Q: The target is an NHL repeat-containing protein from Didymodactylos carnosus, possibly one domain of it, and the binder is a 92-residue minibinder.
Target sequence: MIVTTNLSLPTGIFVDQCDTIYVAAFAQYFIIKFTKNNSTGIIVTGIPGEPGSDMNHLWFPHDVILDPYGNLYIADSSNRRIQRLSAKDGLMETIVDDGGSASEHLDSSF
Starting binder sequence: MSDRERVEELYEEIRRLAREGFANWLELAAEGTAEGAREFARRDLVVIERQIGYYQEIIEIARRIGDERTLRDAEQALKDSRIAAEYYRERA

The predicted pose of the binder on its target:
């Protein structure tokens, strides 16, 4: 799906060292990126208009950041979790969830 | 209808409204005009306010049956929905 820069209610913005802009589309339930020289966004994760709790959905994602290795961290607010999208293999993992302990699905490199 | 079945029904309605909101955005706001954005804000405020009402009912039920996970999830989603409602109210 092609999404333009006129997003509704972007709450989190991160700019990486290559001038790629990552945006949390809070009320549309996805994360999108805009690479340098391209005004057409690429959906990174989440399904637009579809809030959900599984690994392919987000629910009011309010923030996004990258670490120095390119792993994406998403504050998935209404699921009360932090999701990590691995730069190496593209796997989505829950690294923090309600209760403050890692689940068996939180296989983090750190 | 049992309380748990009612909660499931309410979440299904919330998800249907979220799909409606995105369809409205595609219709009204994606092309980027100021008029389209303002009309979308008006329409999405109605959608969000309906979802807020459903979250409030979920919270009431979750308290009554002692479902702490549902309660905390719905309370967070209500808070997040109110952030969105305030945003749209300012732009309607």
């Amino acid at each position: 799906m092609i999404v333009t820069t006129n997003l509704s209610l972007p709450t989190g913005i991160f700019v990486d060292q290559c001038d790629t802009i990552y945006v949390a589309a809070f009320a549309q339930y996805f994360i999108i990126k805009f690479t340098k020289n391209n005004s057409t966004g690429i959906i990174v994760t989440g399904i637009p208009g579809e809030p959900g709790s599984d690994m392919n959905h987000l629910w009011f994602p309010h923030d996004v950041i990258l670490d120095p290795y390119g792993n994406l961290y998403i504050a998935d607010s209404s699921n009360r979790r932090i999701q990590r999208l691995s730069a190496k293999d593209g796997l989505m993992e829950t690294i923090v969830d309600d209760g403050g302990s890692a689940s068996e699905h939180l296989d983090s490199s750190f | 209808m049992s309380d748990r079945e009612r909660v499931e029904e309410l979440y299904e309605e919330i998800r249907r409204l979220a799909r409606e909101g995105f369809a409205n955005w595609l219709e009204l706001a994606a092309e980027g005009t100021a008029e389209g954005a303002r009309e979308f804000a008006r329409r999405d405020l109605v959608v969000i306010e309906r979802q807020i009402g459903y979250y409030q009912e979920i919270i009431e039920i979750a308290r009554r049956i002692g479902d702490e996970r549902t309660l905390r999830d719905a309370e967070q989603a209500l808070k997040d929905s109110r952030i969105a409602a305030e945003y749209y109210r300012e732009r309607a």
How does the starting design sit on the target?

A: Helices 1 and 3 do most of the work. On helix 1, the binder's Y11 packs on the target's W59, A18 rests on Y29 and P51, and F22 covers M1, Q28, P48 and G49. R19 pairs backbone to backbone with G49. On helix 3, D73 forms a salt bridge with R80, D80 bonds to S77 and S78 while packing on F26 and F60, and Y87 packs on L9. Helix 2 adds F40 against S8 and Y55 bonded to W59. All of this, like every verdict below, is a structure prediction model's view of the interface; nothing here is measured in a lab.

Q: Take A77->T first. What does A77 do, and what does the mutation change?

A: A77 sits on helix 3 and only grazes the target's F60 and S78. The mutant comes out behind the baseline in the prediction, so A77 stays. T77 does gain contacts, packing on W59, F60 and S78 and bonding to S78, but Y55 loses its hydrogen bond to W59. That loss may offset the gain, though the contacts don't settle it.

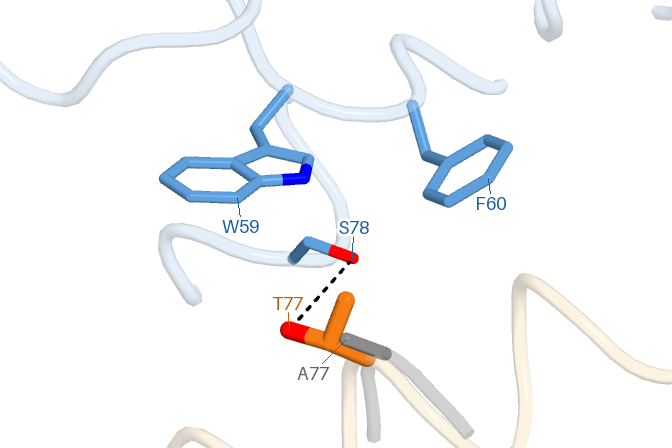
Close-up of A77->T, with the old side chain gray, the new one orange and the target's W59, F60 and S78 blue. These views use one predicted model apiece and draw its polar contacts as dashes; a bond that most other predictions lack is treated as absent in the text.

Q: The next mutant pairs A18->G with R69->E. What are those two residues doing in the baseline?

A: A18, on helix 1, packs on the target's Y29 and P51. R69, on helix 3, lies close to R80, positive beside positive. Predicted binding is weaker with the pair, and neither mutation is kept. E69 does form a salt bridge with R80 and packs on G100, while G18 is left with only a light touch on G49. Elsewhere, F22 loses Q28 and Q76 loses R80. One inference is that a new salt bridge cannot make up for packing lost elsewhere, but the pair doesn't show which mutation costs more.

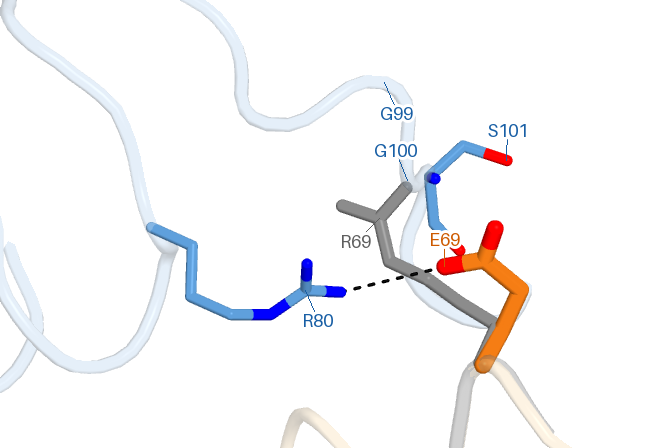
Close-up of R69->E near the target's R80, G99, G100 and S101, with the old binder laid onto the new pose.

Q: What about E31->D, in the loop after helix 1?

A: E31 makes only slight contact with the target's N6. Predicted affinity stays about level, and the baseline is unchanged. D31 has no steady contact at all. The mutation keeps the charge and shortens the side chain at a spot that contributes little, which probably explains the flat result.

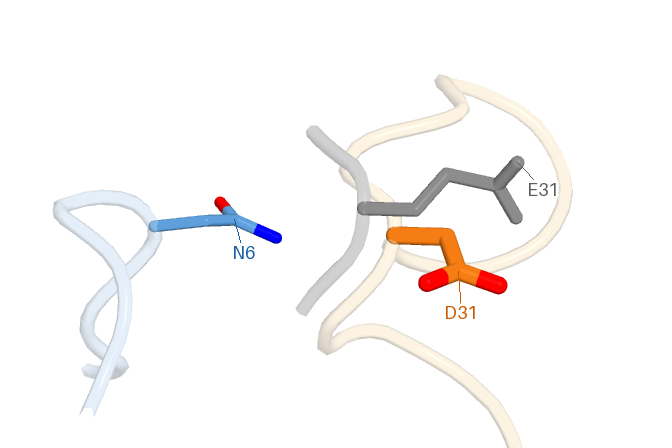
Close-up of E31->D beside the target's N6.

Q: Now two helix 3 mutations together, R69->Y and D80->P. What is at stake?

A: R69 is the arginine near the target's R80. D80 is busier: it packs on F26 and F60 and bonds to S77 and S78. The modelled interface deteriorates badly, and both mutations are dropped. The model can no longer place either new residue with confidence. Proline tends to disrupt helices and cannot replace aspartate's charged group, so P80 is a plausible culprit, but R69->Y is not cleared.

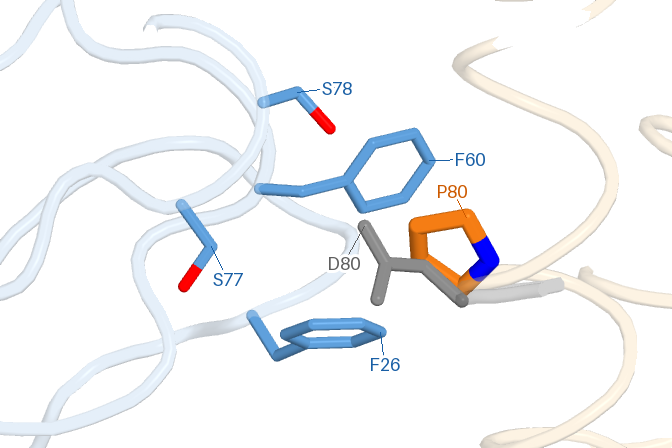
Close-up of D80->P near the target's F26, F60, S77 and S78.

Q: Back to position 77, this time with A77->H. Does histidine behave differently from the alanine that grazes F60 and S78?

A: It does: the mutation is predicted to improve binding, and H77 joins the baseline. The new side chain packs on the target's W59 and S78 and bonds to the backbone of S78. Histidine offers an aromatic ring and polar nitrogens together, which likely suits a spot where a tryptophan lies next to a serine.

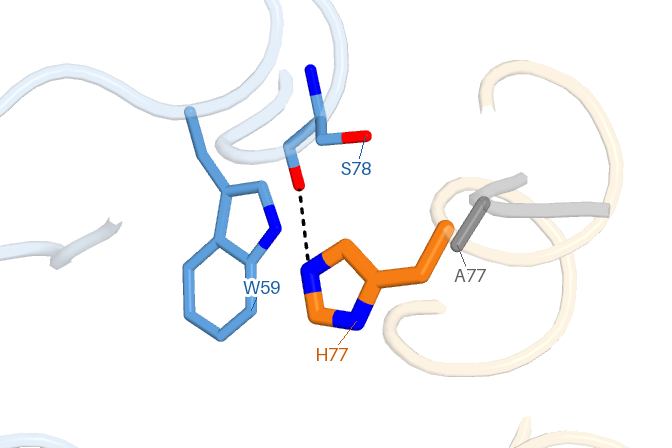
Close-up of A77->H beside the target's W59 and S78.

Q: On that new baseline, F22->Y and W25->F go in together on helix 1. What do the old residues touch?

A: F22 packs on the target's Q28, P48 and G49. W25 packs on N6 and bonds to its backbone. The double mutant comes out ahead in the prediction, and both mutations are carried forward. Y22 keeps the same three neighbours. F25 gives up the hydrogen bond but spreads its packing over N6, L7 and S8. That wider contact may be what helps, though the two mutations are never separated.

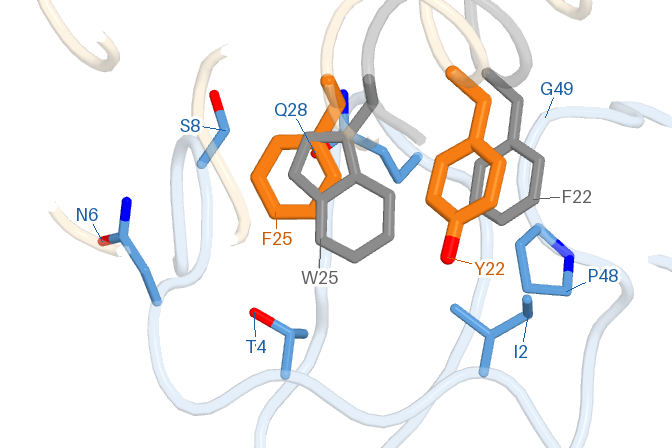
Close-up of F22->Y and W25->F near the target's I2, T4, N6, S8, Q28, P48 and G49.

Q: Next, R69->Y again, now with H77->S. What do they replace?

A: In this baseline R69 has no steady target contact, while H77 packs on the target's W59 and S78. Predicted affinity falls sharply, and both residues revert. Y69 only grazes R80. S77 bonds to S78 but no longer packs on W59, and D80 loses its bond to the backbone of S78 as I83 loses F26. Serine is probably too small to cover the tryptophan, but the blame can't be divided between the two mutations.

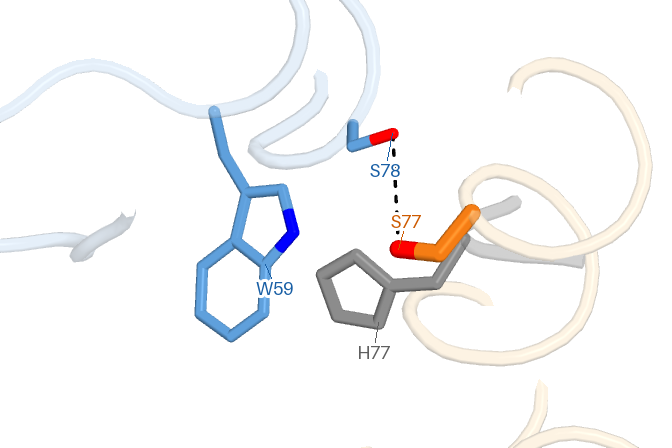
Close-up of H77->S beside the target's W59 and S78.

Q: A18->K places a lysine where alanine packs on Y29 and P51. How does it fare?

A: The modelled interface deteriorates by a wide margin, and A18 remains. The model finds no reliable placement for K18. A long, charged side chain probably fits poorly where a small, nonpolar one sat close against the target.

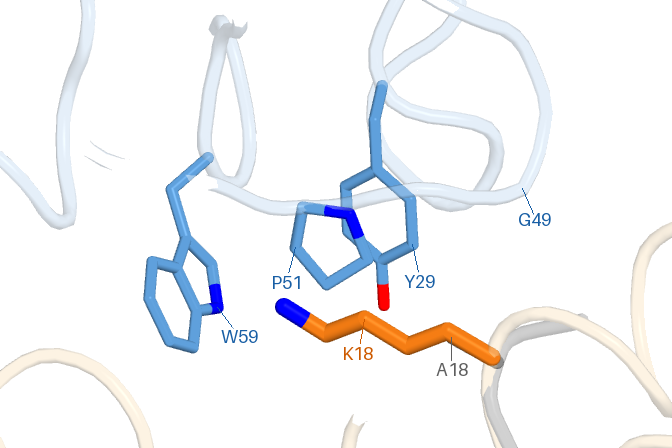
Close-up of A18->K near the target's Y29, G49, P51 and W59, with the mutant laid onto the earlier design's pose.

Q: And A18->G combined with I83->F? I83 is on helix 3, packed on the target's F26.

A: Predicted binding is stronger, and both mutations enter the baseline. G18 only grazes G49, while F83 still packs on F26. Around them, R19 gains a salt bridge with E50, R15 packs on P51 and Y22 reaches F30, although Q76 and D80 lose their bonds to S77. An aromatic ring against F26 is a reasonable partial explanation, but the gain belongs to the pair.

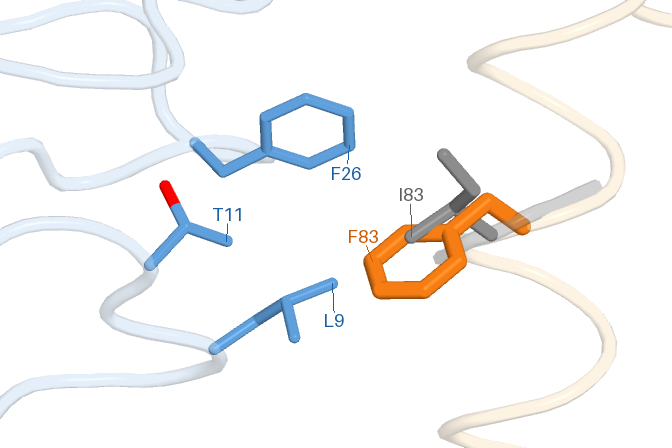
Close-up of I83->F near the target's L9, T11 and F26.

Q: Then F25->Q with Y87->Q. What do those aromatics hold?

A: F25 packs on the target's N6, L7 and S8, and Y87, on helix 3, packs on L9. There is no real change in predicted affinity, so the baseline stands. Q25 swaps its packing for a hydrogen bond to Q28, and Q87 still packs on L9. Nearby, R15 now packs on E50, F40 on N6, and D44 bonds to S8. These gains may balance the lost aromatic packing.

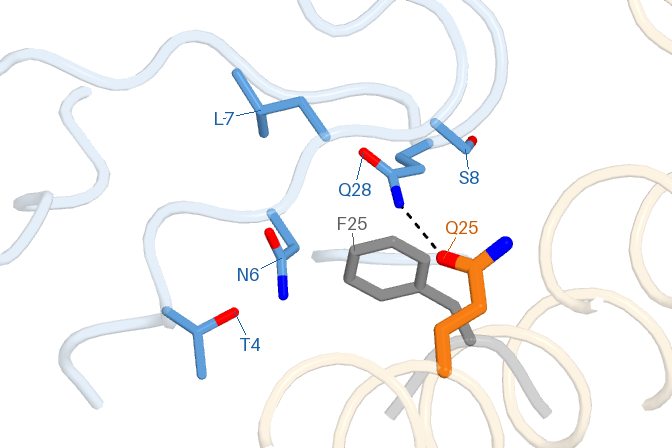
Close-up of F25->Q near the target's T4, N6, L7, S8 and Q28.

Q: A29->G, near the end of helix 1?

A: A29 makes only light contact with the target's N6. The mutant comes out level with the baseline, which is kept. G29 lightly touches T4 and L7. Y87 and Y88 gain bonds to the backbones of N6 and L7, while Y88 drops its bond to S8 and F25 its packing on N6. The gains and losses look roughly balanced.

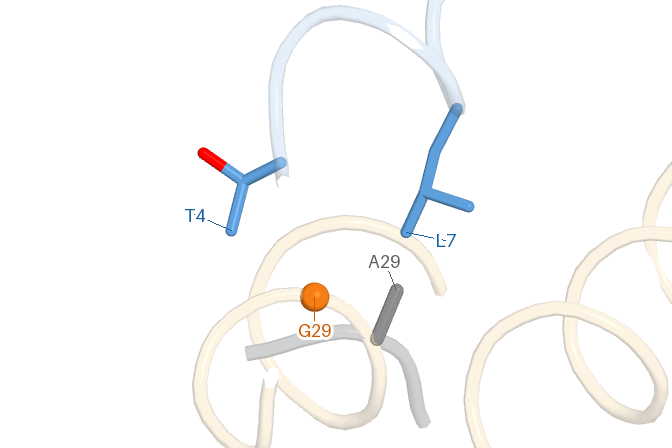
Close-up of A29->G near the target's T4 and L7.

Q: What happens with Y87->H and Y88->E together?

A: Y87 packs on the target's L9, and Y88 bonds to S8. Predicted binding holds steady, and neither mutation is adopted. H87 still covers L9, whereas E88 only grazes S8 and S81 loses its packing on F60. The retained packing on L9 may help explain why so little shifts.

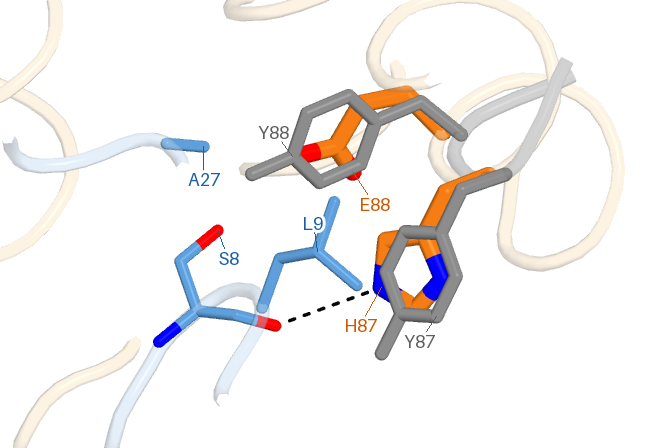
Close-up of Y87->H and Y88->E near the target's S8, L9 and A27.

Q: H77->A with F83->I restores two starting residues. What does the baseline have there?

A: H77 packs on the target's W59 and S78 and bonds to S78, including its backbone. F83 packs on F26. The double mutant is predicted to impair binding, so H77 and F83 stay. A77 keeps some packing on W59 but loses S78 entirely, and I83 still packs on F26. Q76 and D80 regain bonds to S77, evidently without making up the difference. Losing histidine's polar contacts is a likely factor, but the F83 change may contribute.

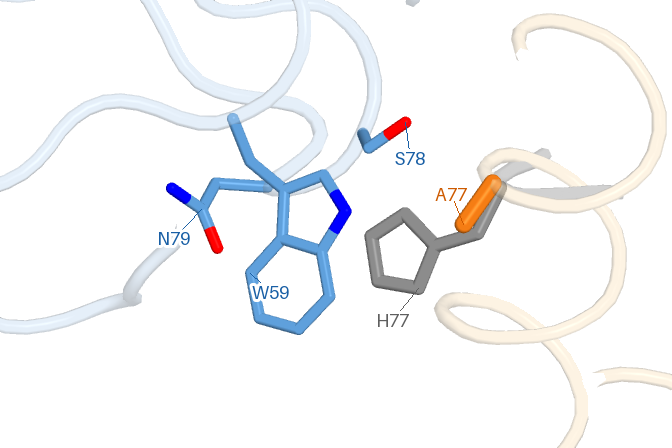
Close-up of H77->A beside the target's W59, S78 and N79.

Q: Next come I14->V and E31->N. Do those residues matter?

A: Both have little contact: I14, on helix 1, grazes the target's P51 and W59, and E31 grazes N6. Predicted affinity is essentially unchanged, and the baseline keeps its residues. V14 touches the same two residues just as lightly, and N31 touches nothing steadily. Valine is only slightly smaller than isoleucine, so a flat result is unsurprising.

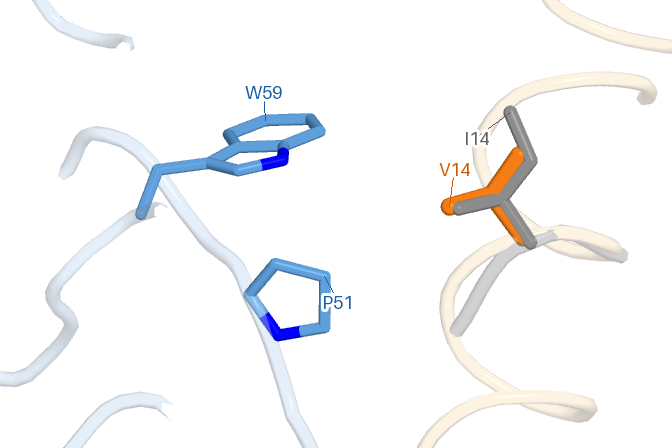
Close-up of I14->V near the target's P51 and W59.

Q: And H77->E, on its own, in place of the histidine that packs on W59 and bonds to S78?

A: Predicted binding is far weaker, and H77 is retained. E77 still packs on the target's W59 and S78, but both hydrogen bonds to S78 are gone. Q76 and D80 bond to S77 here, without rescuing the result. Swapping an aromatic ring for a negative charge probably suits this spot poorly.

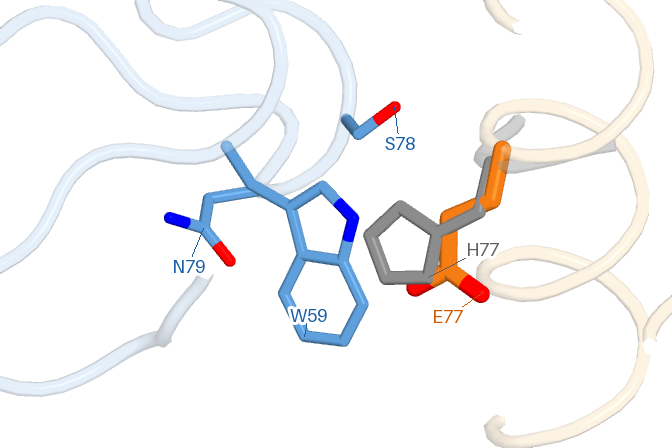
Close-up of H77->E beside the target's W59, S78 and N79.

Q: R19->N comes with Y87->I. What does R19 contribute?

A: On helix 1, R19 pairs backbone to backbone with the target's G49, packs on E50 and forms a salt bridge with it. Y87 packs on L9. The mutant comes out behind in the prediction, and both mutations are discarded. N19 keeps the backbone pairing and the packing, and I87 still covers L9, but the salt bridge is gone. R15, Y22 and Y88 also each lose a contact. Asparagine has no charge to offer E50, a likely part of the cost.

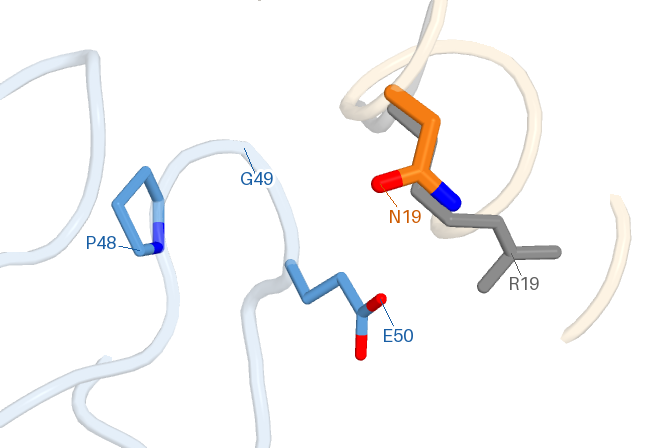
Close-up of R19->N near the target's P48, G49 and E50.

Q: And R19->I with Y87->F, against that same arginine and tyrosine?

A: The modelled interface deteriorates, and R19 and Y87 remain. I19 preserves the backbone pairing with the target's G49 and the packing on E50, but not the salt bridge. F87 packs on S8 as well as L9, while R15 loses P51. Uncharged isoleucine can't answer E50's negative charge, which may outweigh the extra packing from F87.

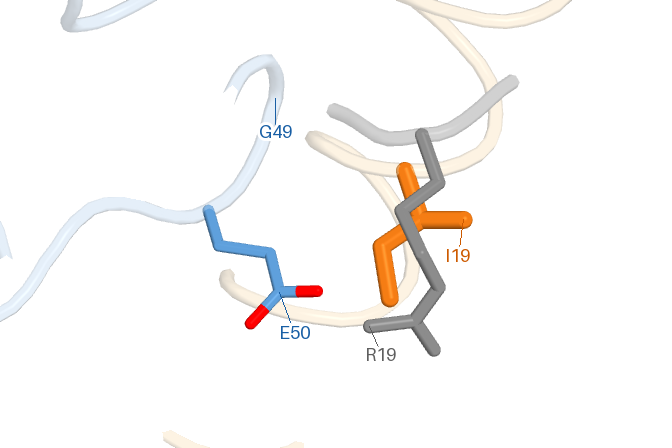
Close-up of R19->I near the target's G49 and E50.

Q: Which design is the overall best, then?

A: It is the baseline carrying A77->H, F22->Y, W25->F, A18->G and I83->F. Its predicted binding is far stronger than the starting design's, and its modelled interface is confident.
Final binder sequence: MSDRERVEELYEEIRRLGREGYANFLELAAEGTAEGAREFARRDLVVIERQIGYYQEIIEIARRIGDERTLRDAEQHLKDSRFAAEYYRERA

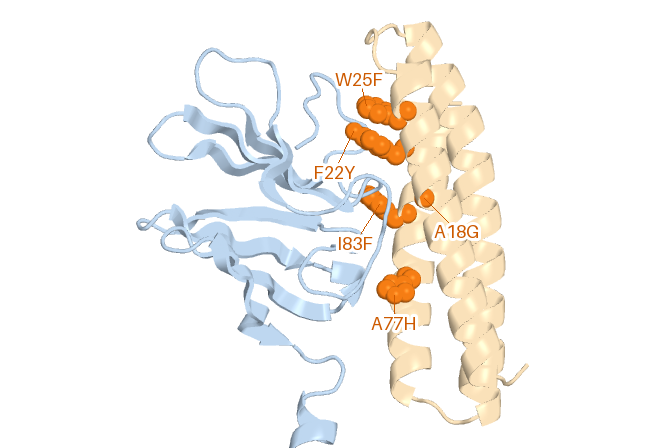
The whole final complex, with the target pale blue, the binder pale orange and the side chains that differ from the start shown as orange spheres.

Q: What does this target want from a binder?

A: The predictions favor an aromatic residue with polar atoms at position 77, facing the target's W59 and S78. Histidine is the only residue tried there that comes out ahead; threonine falls behind and glutamate falls far behind, while serine and a return to alanine also lose, each alongside another mutation. Bonding to S78 alone is not enough.

Position 18 calls for something small: lysine is strongly disfavored, and glycine succeeds in one pair but not in another. Position 83 seems to prefer phenylalanine against F26, though it is only ever tested with a partner. Tyrosine at 22 and phenylalanine at 25 work as a pair, but glutamine at 25, paired with a change at 87, costs nothing clear.

Keeping arginine at 19, opposite E50, looks wise, since both replacements lose the salt bridge and rank lower, though position 87 changes each time. At 87 itself, several side chains still pack on L9, so its preference is unsettled. Aspartate at 80 reaches F26, F60 and S78, and proline there is best avoided. Position 69 is unresolved: even a salt bridge to R80 brings no overall gain in the one pair that forms it.

Positions 14, 29 and 31 touch the target lightly and tolerate the small changes tried. Y11, F40, Y55 and D73 also carry contacts, to W59, S8, W59 and R80 respectively, but none is varied, so their importance is only inferred. The broad lesson is to match aromatics to the exposed rings, pair charge with opposite charge, and judge a new contact by what the rest of the interface gives up for it.